# Editing a nanobody against an Orientia tsutsugamushi repeat protein

The target is a tetratricopeptide repeat protein from Orientia tsutsugamushi, possibly a single domain of it.

Target sequence: MFKYRPDFLDAYNNKGTALYILEQYQDAIENFDFDIKYQPDFSDAYNNKGIALNKLRQHQEAVESCNLAIKYDSDNVYAYQLANELAKKIKKSNLRIITD

Starting nanobody, numbered sequentially along the chain: QVQLVESGGGLVQAGGSLRLSCAASGFISNILLMRWYRQAPGKEREWVAAILWATGNTYYADSVKGRFTISRDNAKNTVYLQMNSLKPEDTAVYYCNVLLQSRGGSLLDYWGQGTQVTVSA

Predicted starting complex, target first:
């Protein structure tokens, strides 16, 4: 966890993004969930929640959030890139179990 | 697709200098910041330095302050780490990180493969 002063965040208006930059992933998710509450079809908020969940190693929840990002904007290239990353992690976990 | 290409690592004697480079290429939207991290054997990855892309403001971990300088070339989407007065404790794999943001606010966080820095006594 970085110990940055609040003024490190002055260049960024979005509180969830600022918290993500500070590696405060759980708090970032709470702010992305606030965005989703106010705009339930906001693809970018679902993408950002998914990235933060992935950092917390909550891969199943990250997949669910990523799928919603794609659902609400099928042109969100960032969500497809997140989906590819998550697929590799899930397959590695499954392959390890199978080969044991 | 974003690719980060790191270079400049190597072996150097204590007191020496190295300059690391990291170029971001591919589908580059708005860069929020670029950062350097390092990981010594058996230790957790730790943050070293950051540069905010919009302002050029720089930030450093206490352990490197005054010895390392992060800088950028906006035209090349490249960040540098000038490492002076190197110590054996600086030995690590150094990783470049970029945080991108789309126009709509989506985040994308990429890491380089890392470059080895070894500082001999």
């Amino acid at each position: 966890m970085f110990k940055y002063r609040p003024d490190f965040l002055d260049a960024y208006n979005n509180k969830g993004t600022a918290l993500y930059i500070l590696e405060q992933y759980q708090d970032a998710i709470e702010n992305f969930d606030f965005d989703i509450k106010y705009q339930p079809d906001f693809s970018d908020a679902y993408n950002n929640k998914g990235i933060a969940l992935n950092k917390l190693r909550q891969h199943q929840e990250a997949v669910e959030s990523c799928n919603l990002a794609i659902k609400y904007d099928s042109d969100n290239v960032y969500a497809y890139q997140l989906a590819n990353e998550l697929a590799k992690k899930i397959k590695k976990s499954n392959l390890r179990i199978i080969t044991d | 697709q974003v690719q980060l290409v790191e270079s400049g690592g190597g072996l150097v004697q204590a007191g020496g200098s190295l300059r690391l480079s990291c170029a971001a290429s591919g589908f580059i939207s708005n860069i929020l910041l670029m950062r350097w991290y390092r990981q010594a054997p058996g230790k957790e990855r730790e943050w070293v330095a950051a540069i905010l892309w919009a302002t050029g403001n720089t930030y450093y971990a206490d352990s490197v302050k005054g010895r390392f300088t992060i800088s950028r070339d906006n035209a090349k989407n490249t960040v540098y780490l000038q490492m002076n007065s190197l110590k054996p404790e600086d030995t690590a794999v150094y990783y470049c990180n970029v945080l991108l943001q789309s126009r709509g606010g989506s985040l994308l966080d990429y890491w380089g493969q890392g470059t080895q820095v070894t500082v001999s006594a």

Every structure and binding effect described here is a computed prediction, not a measurement.

## 1. Leu108 to Gln

My read on Leu108 to Gln is a probable gain in predicted affinity. In the binder's CDR3, leucine rests against target Tyr78 and Gln81, while the more polar glutamine keeps only Tyr78. The Gln81 contact seems dispensable here, though losing it does not explain the gain. This mutant becomes the current lead.

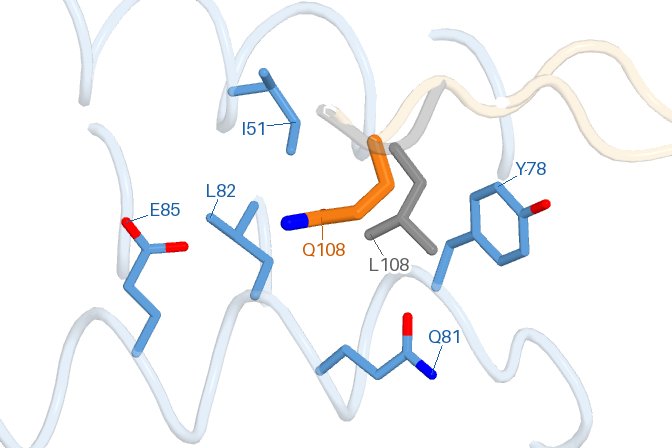
Binder Leu108 to Gln near target Tyr78 and Gln81, with the old side chain gray, the new one orange and target residues blue. Here and below, any dashes link polar atoms that lie close in one sampled model; the text counts only contacts that most of the models share.

## 2. Arg35 to Gln, Ala50 to Leu, Ser106 to Asn

As a result of Arg35 to Gln, Ala50 to Leu and Ser106 to Asn, predicted affinity falls sharply, and the binder has no reliable placement. In the current lead, Arg35 in CDR1 hydrogen-bonds to the backbone of target Ile21, and Ala50 in CDR2 makes no consistent contact. Ser106 in CDR3 hydrogen-bonds to target Asp44 and Asn76 while nestling against Asn47 and Tyr78. Asparagine may be too large for that spot, but the three edits cannot be separated. All are dropped.

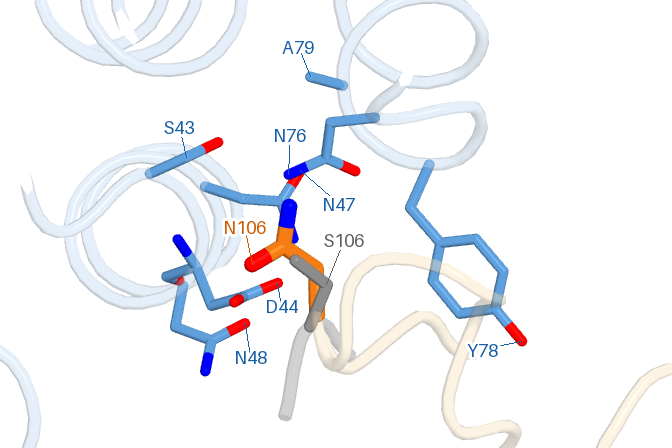
Binder Ser106 to Asn, overlaid on the earlier pose, with target Asp44, Asn47, Asn76 and Tyr78.

## 3. Ser29 to Gly, Ser106 to Asp, Tyr110 to Val

The mutant combining Ser29 to Gly, Ser106 to Asp and Tyr110 to Val is predicted to bind much worse, with no trustworthy docked structure. Ser29 in CDR1 only grazes target Tyr78 beforehand. In CDR3, valine cannot reproduce the side-chain hydrogen bonding available to Tyr110, which bonds to target Gln81, and Asp106 would put a negative charge beside target Asp44. Either could contribute, and none of the edits is kept.

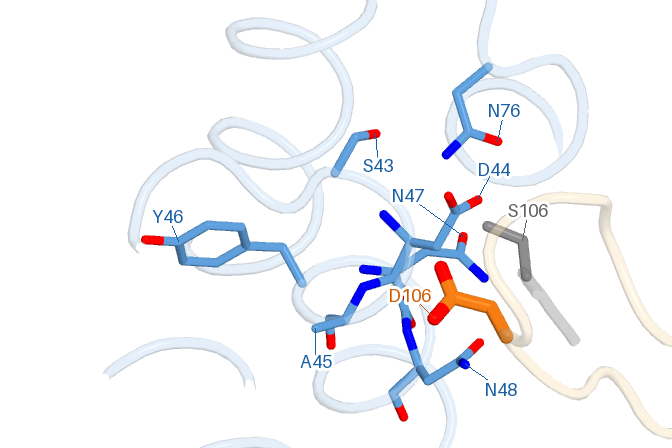
Binder Ser106 to Asp, overlaid on the earlier pose, with target Asp44, Asn47, Asn48 and Asn76.

## 4. Gly105 to Asp

According to the structural model, Gly105 to Asp greatly decreases binding and leaves the binder's position uncertain. This CDR3 glycine hydrogen-bonds through its backbone to target Asn48. Aspartate adds both bulk and negative charge near target Asp44, so crowding and repulsion are plausible causes. Glycine stays.

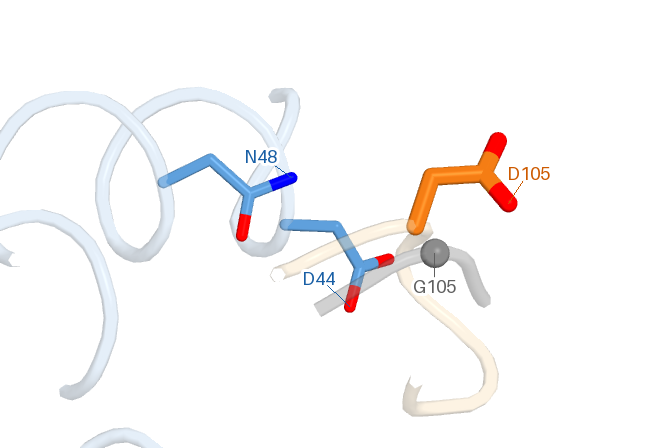
Binder Gly105 to Asp, overlaid on the earlier pose, with target Asp44 and Asn48.

## 5. Leu52 to Pro

With Leu52 to Pro, predicted binding improves. The CDR2 leucine lies against target Phe8 and Tyr12, whereas proline reaches only Phe8. Its compact ring still offers a nonpolar surface to an aromatic partner and may steady the loop, but the contacts alone do not account for the gain. The current lead now carries Pro52 and Gln108.

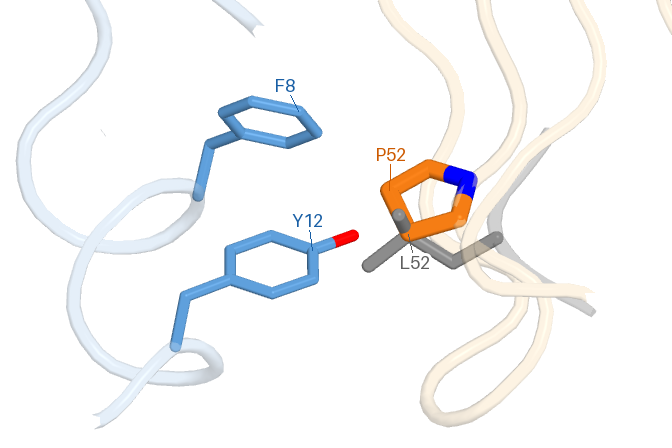
Binder Leu52 to Pro beside target Phe8 and Tyr12.

## 6. Ser106 to Pro

I read Ser106 to Pro as a large loss in predicted affinity. Proline still sits against target Asp44, Asn47 and Tyr78, but it has neither a hydroxyl nor a backbone NH, and the hydrogen bonds to Asp44 and Asn76 disappear. Elsewhere, binder Tyr59, Leu99 and Leu100 lose contact with target Arg5, Ile21 and Tyr78, respectively. Filling this site is apparently not enough without serine's polar bonds. The edit is dropped.

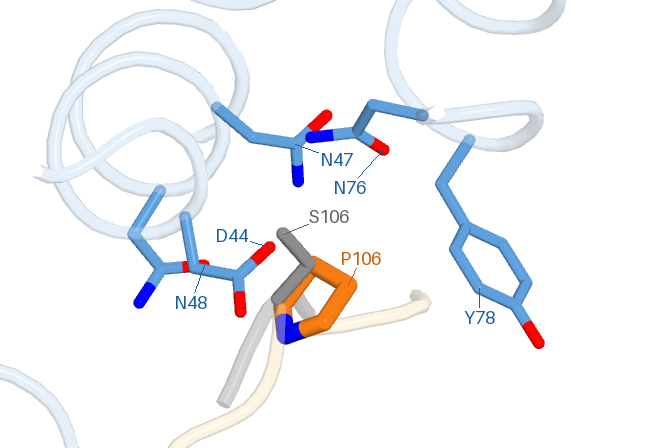
Binder Ser106 to Pro among target Asp44, Asn47, Asn76 and Tyr78.

## 7. Gly105 to Ala

As a result of Gly105 to Ala, computed affinity decreases. The backbone bond to target Asn48 survives, and the new methyl group touches target Asp44, so no lost contact explains the result. Because uncharged alanine also costs something, aspartate's charge is probably only part of the story in mutant 4. The turn may need glycine's small size or backbone freedom, and the current lead keeps it.

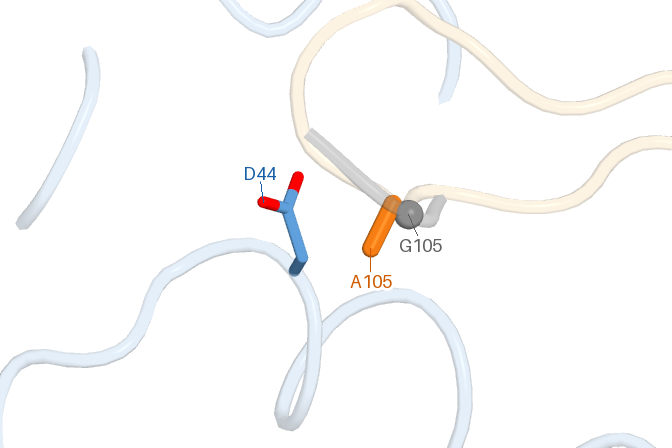
Binder Gly105 to Ala next to target Asp44.

## 8. Gln108 to Ile

The Gln108 to Ile mutant is expected to bind the target about as well as the current lead. Isoleucine keeps the contact with target Tyr78 and regains the one with Gln81 that leucine had. Since polar glutamine and nonpolar isoleucine fare alike, the gain in mutant 1 is unlikely to be simply a matter of polarity. Gln108 is retained.

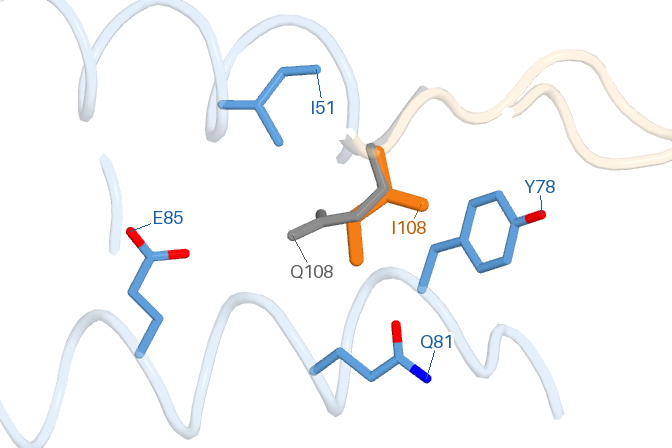
Binder Gln108 to Ile near target Ile51, Tyr78, Gln81 and Glu85.

## 9. Gly105 to Asp, Ser106 to Arg, Tyr110 to His

In the structural model, Gly105 to Asp, Ser106 to Arg and Tyr110 to His together decrease binding severely, and no dependable arrangement emerges. These CDR3 positions otherwise supply hydrogen bonds to target Asn48, Asp44, Asn76 and Gln81. Arginine could in principle pair with Asp44, but it is far longer than serine. Asp105 is already very damaging alone, so this mutant says little about the other two edits. None is carried forward.

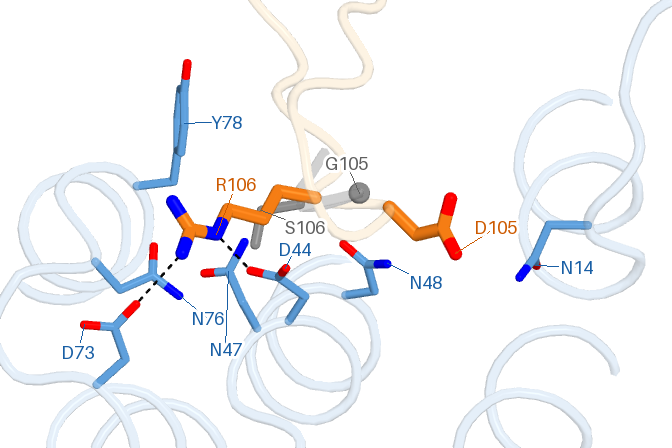
Binder Ser106 to Arg and Gly105 to Asp, with target Asp44, Asn47, Asn48, Asn76 and Tyr78.

## 10. Gly104 to Arg

With Gly104 to Arg, predicted binding holds steady. This CDR3 glycine only brushes target Phe42 and Asp44, while arginine reaches out to form a salt bridge with target Asp73. An exposed ion pair may barely repay the cost of shedding water and immobilizing a long side chain. Position 104 evidently has more room than its neighbour at 105, but the edit is not adopted.

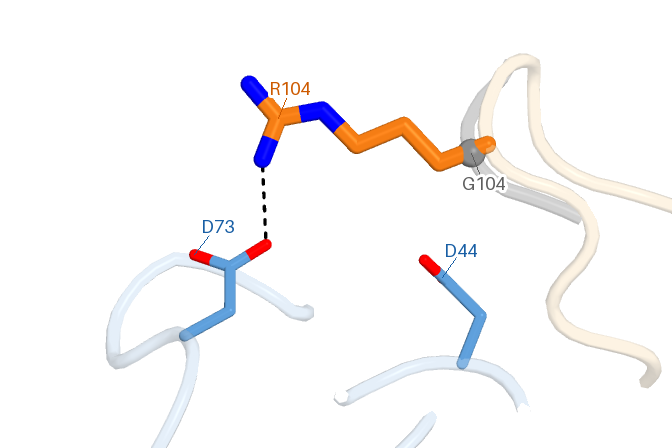
Binder Gly104 to Arg with target Asp44 and Asp73.

## 11. Tyr59 to Ala

My read on Tyr59 to Ala is probably no real difference in predicted affinity. The CDR2 tyrosine leans on target Arg5 and Phe8, whereas alanine makes no lasting contact. Binder framework residue Trp47 also loses touch with target Phe2. These contacts near the target's N-terminus therefore seem to contribute little. The current lead is unchanged.

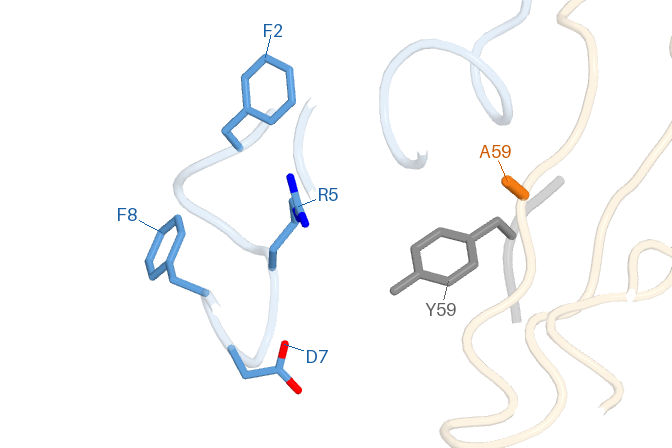
Binder Tyr59 to Ala near target Phe2, Arg5 and Phe8.

## 12. Leu32 to Phe, Tyr59 to Leu, Leu107 to Glu

After Leu32 to Phe, Tyr59 to Leu and Leu107 to Glu, computed affinity drops steeply, and the complex cannot be modelled with confidence. Binder Leu32 in CDR1 normally rests on target Tyr12 and bonds to it through the backbone. Leu107 in CDR3 tucks against target Thr17, Tyr20 and Asn48, with backbone bonds to Asn47 and Asn48.

Position 59 tolerates alanine, which makes its edit the least likely cause. Burying a charge at 107 is a reasonable suspect, though a larger ring at 32 could also interfere. All three edits are dropped.

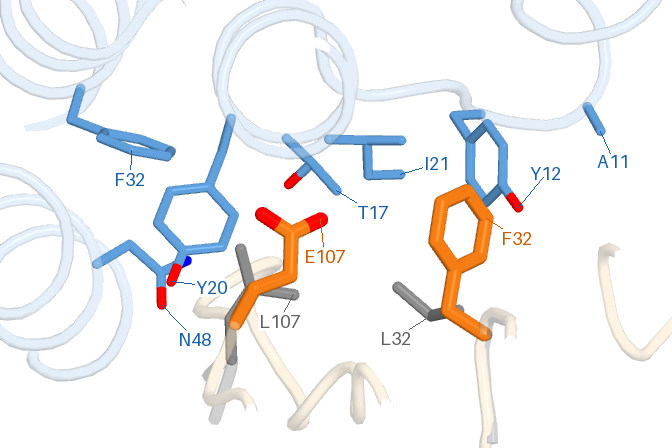
Binder Leu107 to Glu and Leu32 to Phe, overlaid on the earlier pose, with target Tyr12, Thr17, Tyr20 and Asn48.

## 13. Ser29 to Asp, Tyr59 to Asp, Gln108 to Gly

The mutant with Ser29 to Asp, Tyr59 to Asp and Gln108 to Gly is predicted to bind the target better. Asp29 keeps the hydrogen bond that serine makes to target Tyr78 in the current lead and also presses against that residue. Asp59 trades target Arg5 and Phe8 for Phe2, which binder Trp47 no longer touches. Gly108 only skims Tyr78.

Meanwhile, binder Phe27 gains contact with target Val77, and binder Tyr110 settles against target Tyr78 and Gln81. Removing the side chain at 108 may let its neighbours close in, but no single edit can be credited. All three enter the current lead.

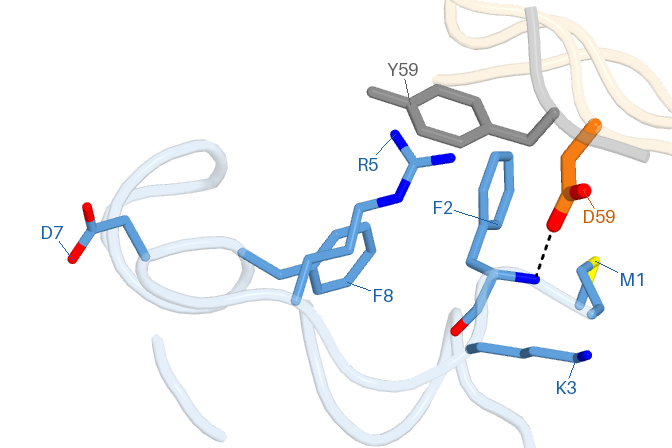
Binder Tyr59 to Asp near target Met1, Phe2, Arg5 and Phe8.

## 14. Leu99 to Phe

According to the model, Leu99 to Phe decreases binding. Both side chains at this CDR3 position contact target Tyr20 and Ile21, but the surroundings shift. Binder Leu107 loses target Tyr20, Trp47 loses target Met1, and Tyr110 gives up its hydrogen bond to target Gln81. New backbone bonds from binder Val2 to target Gln81 and binder Gly105 to target Asn13 do not make up the difference. The ring is probably too bulky for this hydrophobic patch, and leucine stays.

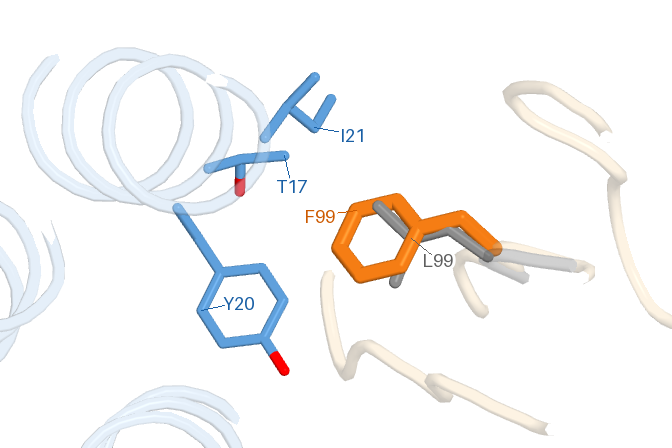
Binder Leu99 to Phe against target Thr17, Tyr20 and Ile21.

## 15. Ser106 to Thr

With Ser106 to Thr, predicted binding weakens. Threonine keeps a hydrogen bond to target Asp44 and still touches Asn47 and Tyr78. It loses the bond to Asn76, along with the backbone bond and close packing to Asp44, and binder Asp29 no longer presses on target Tyr78. The extra methyl likely disturbs a snug fit, while the retained hydroxyl may explain why the cost is smaller than with proline. Serine is kept.

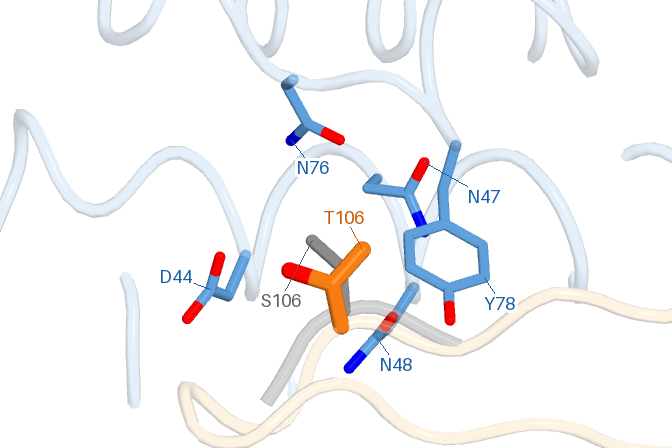
Binder Ser106 to Thr among target Asp44, Asn47, Asn76 and Tyr78.

## 16. Phe27 to Ile

I read Phe27 to Ile as probably no real change in predicted affinity. The CDR1 phenylalanine lies against target Val77 and Tyr78, while the shorter isoleucine has no persistent target contact. This packing appears to be peripheral, and the current lead keeps Phe27.

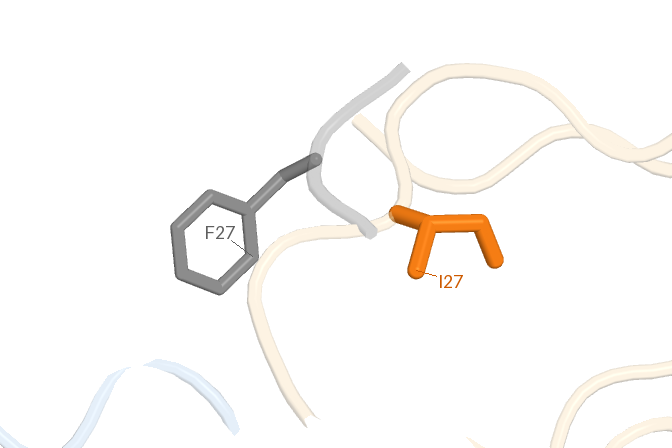
Binder Phe27 to Ile, with the old binder overlaid on the new pose and no target residue close enough to draw.

## The final design

The best design overall is mutant 13, which differs from the start by Ser29 to Asp, Leu52 to Pro, Tyr59 to Asp and Leu108 to Gly. It is predicted to bind far better than the starting nanobody, with a confidently modelled interface.

Final sequence: QVQLVESGGGLVQAGGSLRLSCAASGFIDNILLMRWYRQAPGKEREWVAAIPWATGNTDYADSVKGRFTISRDNAKNTVYLQMNSLKPEDTAVYYCNVLLQSRGGSLGDYWGQGTQVTVSA

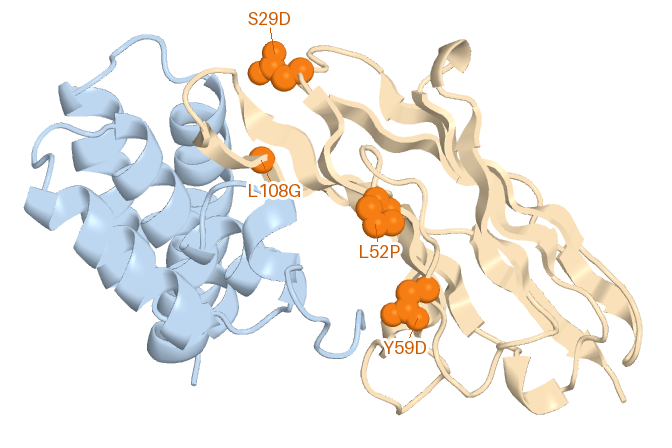
The whole final complex, with the target pale blue, the binder pale orange and side chains that differ from the start shown as orange spheres.

## What this target wants from a binder

The predictions favor a closely fitted CDR3, with glycine at 105 bonding to target Asn48 and serine at 106 bonding to target Asp44 and Asn76. Even alanine and threonine, respectively, cost predicted affinity. They also favor leucine over phenylalanine at 99, against target Tyr20 and Ile21. Binder Leu107 covers target Thr17 and Tyr20 and bonds through its backbone to Asn47 and Asn48, though it is never edited alone.

Around this core, the best model pairs binder Asp109 with target Lys55, Arg35 and Tyr37 with target Glu23, and Tyr110 with target Gln81. Binder Asp29, Leu100, Ser102 and Tyr110 surround target Tyr78. The individual worth of these contacts is untested. In CDR2, proline is favored over leucine at 52.

Binder positions 27, 59, 104 and 108 look more permissive, and an extra contact there does not guarantee a predicted gain. The edits to avoid are those that add bulk or negative charge at 105, disturb the hydrogen bonds at 106, or crowd the hydrophobic patch at 99.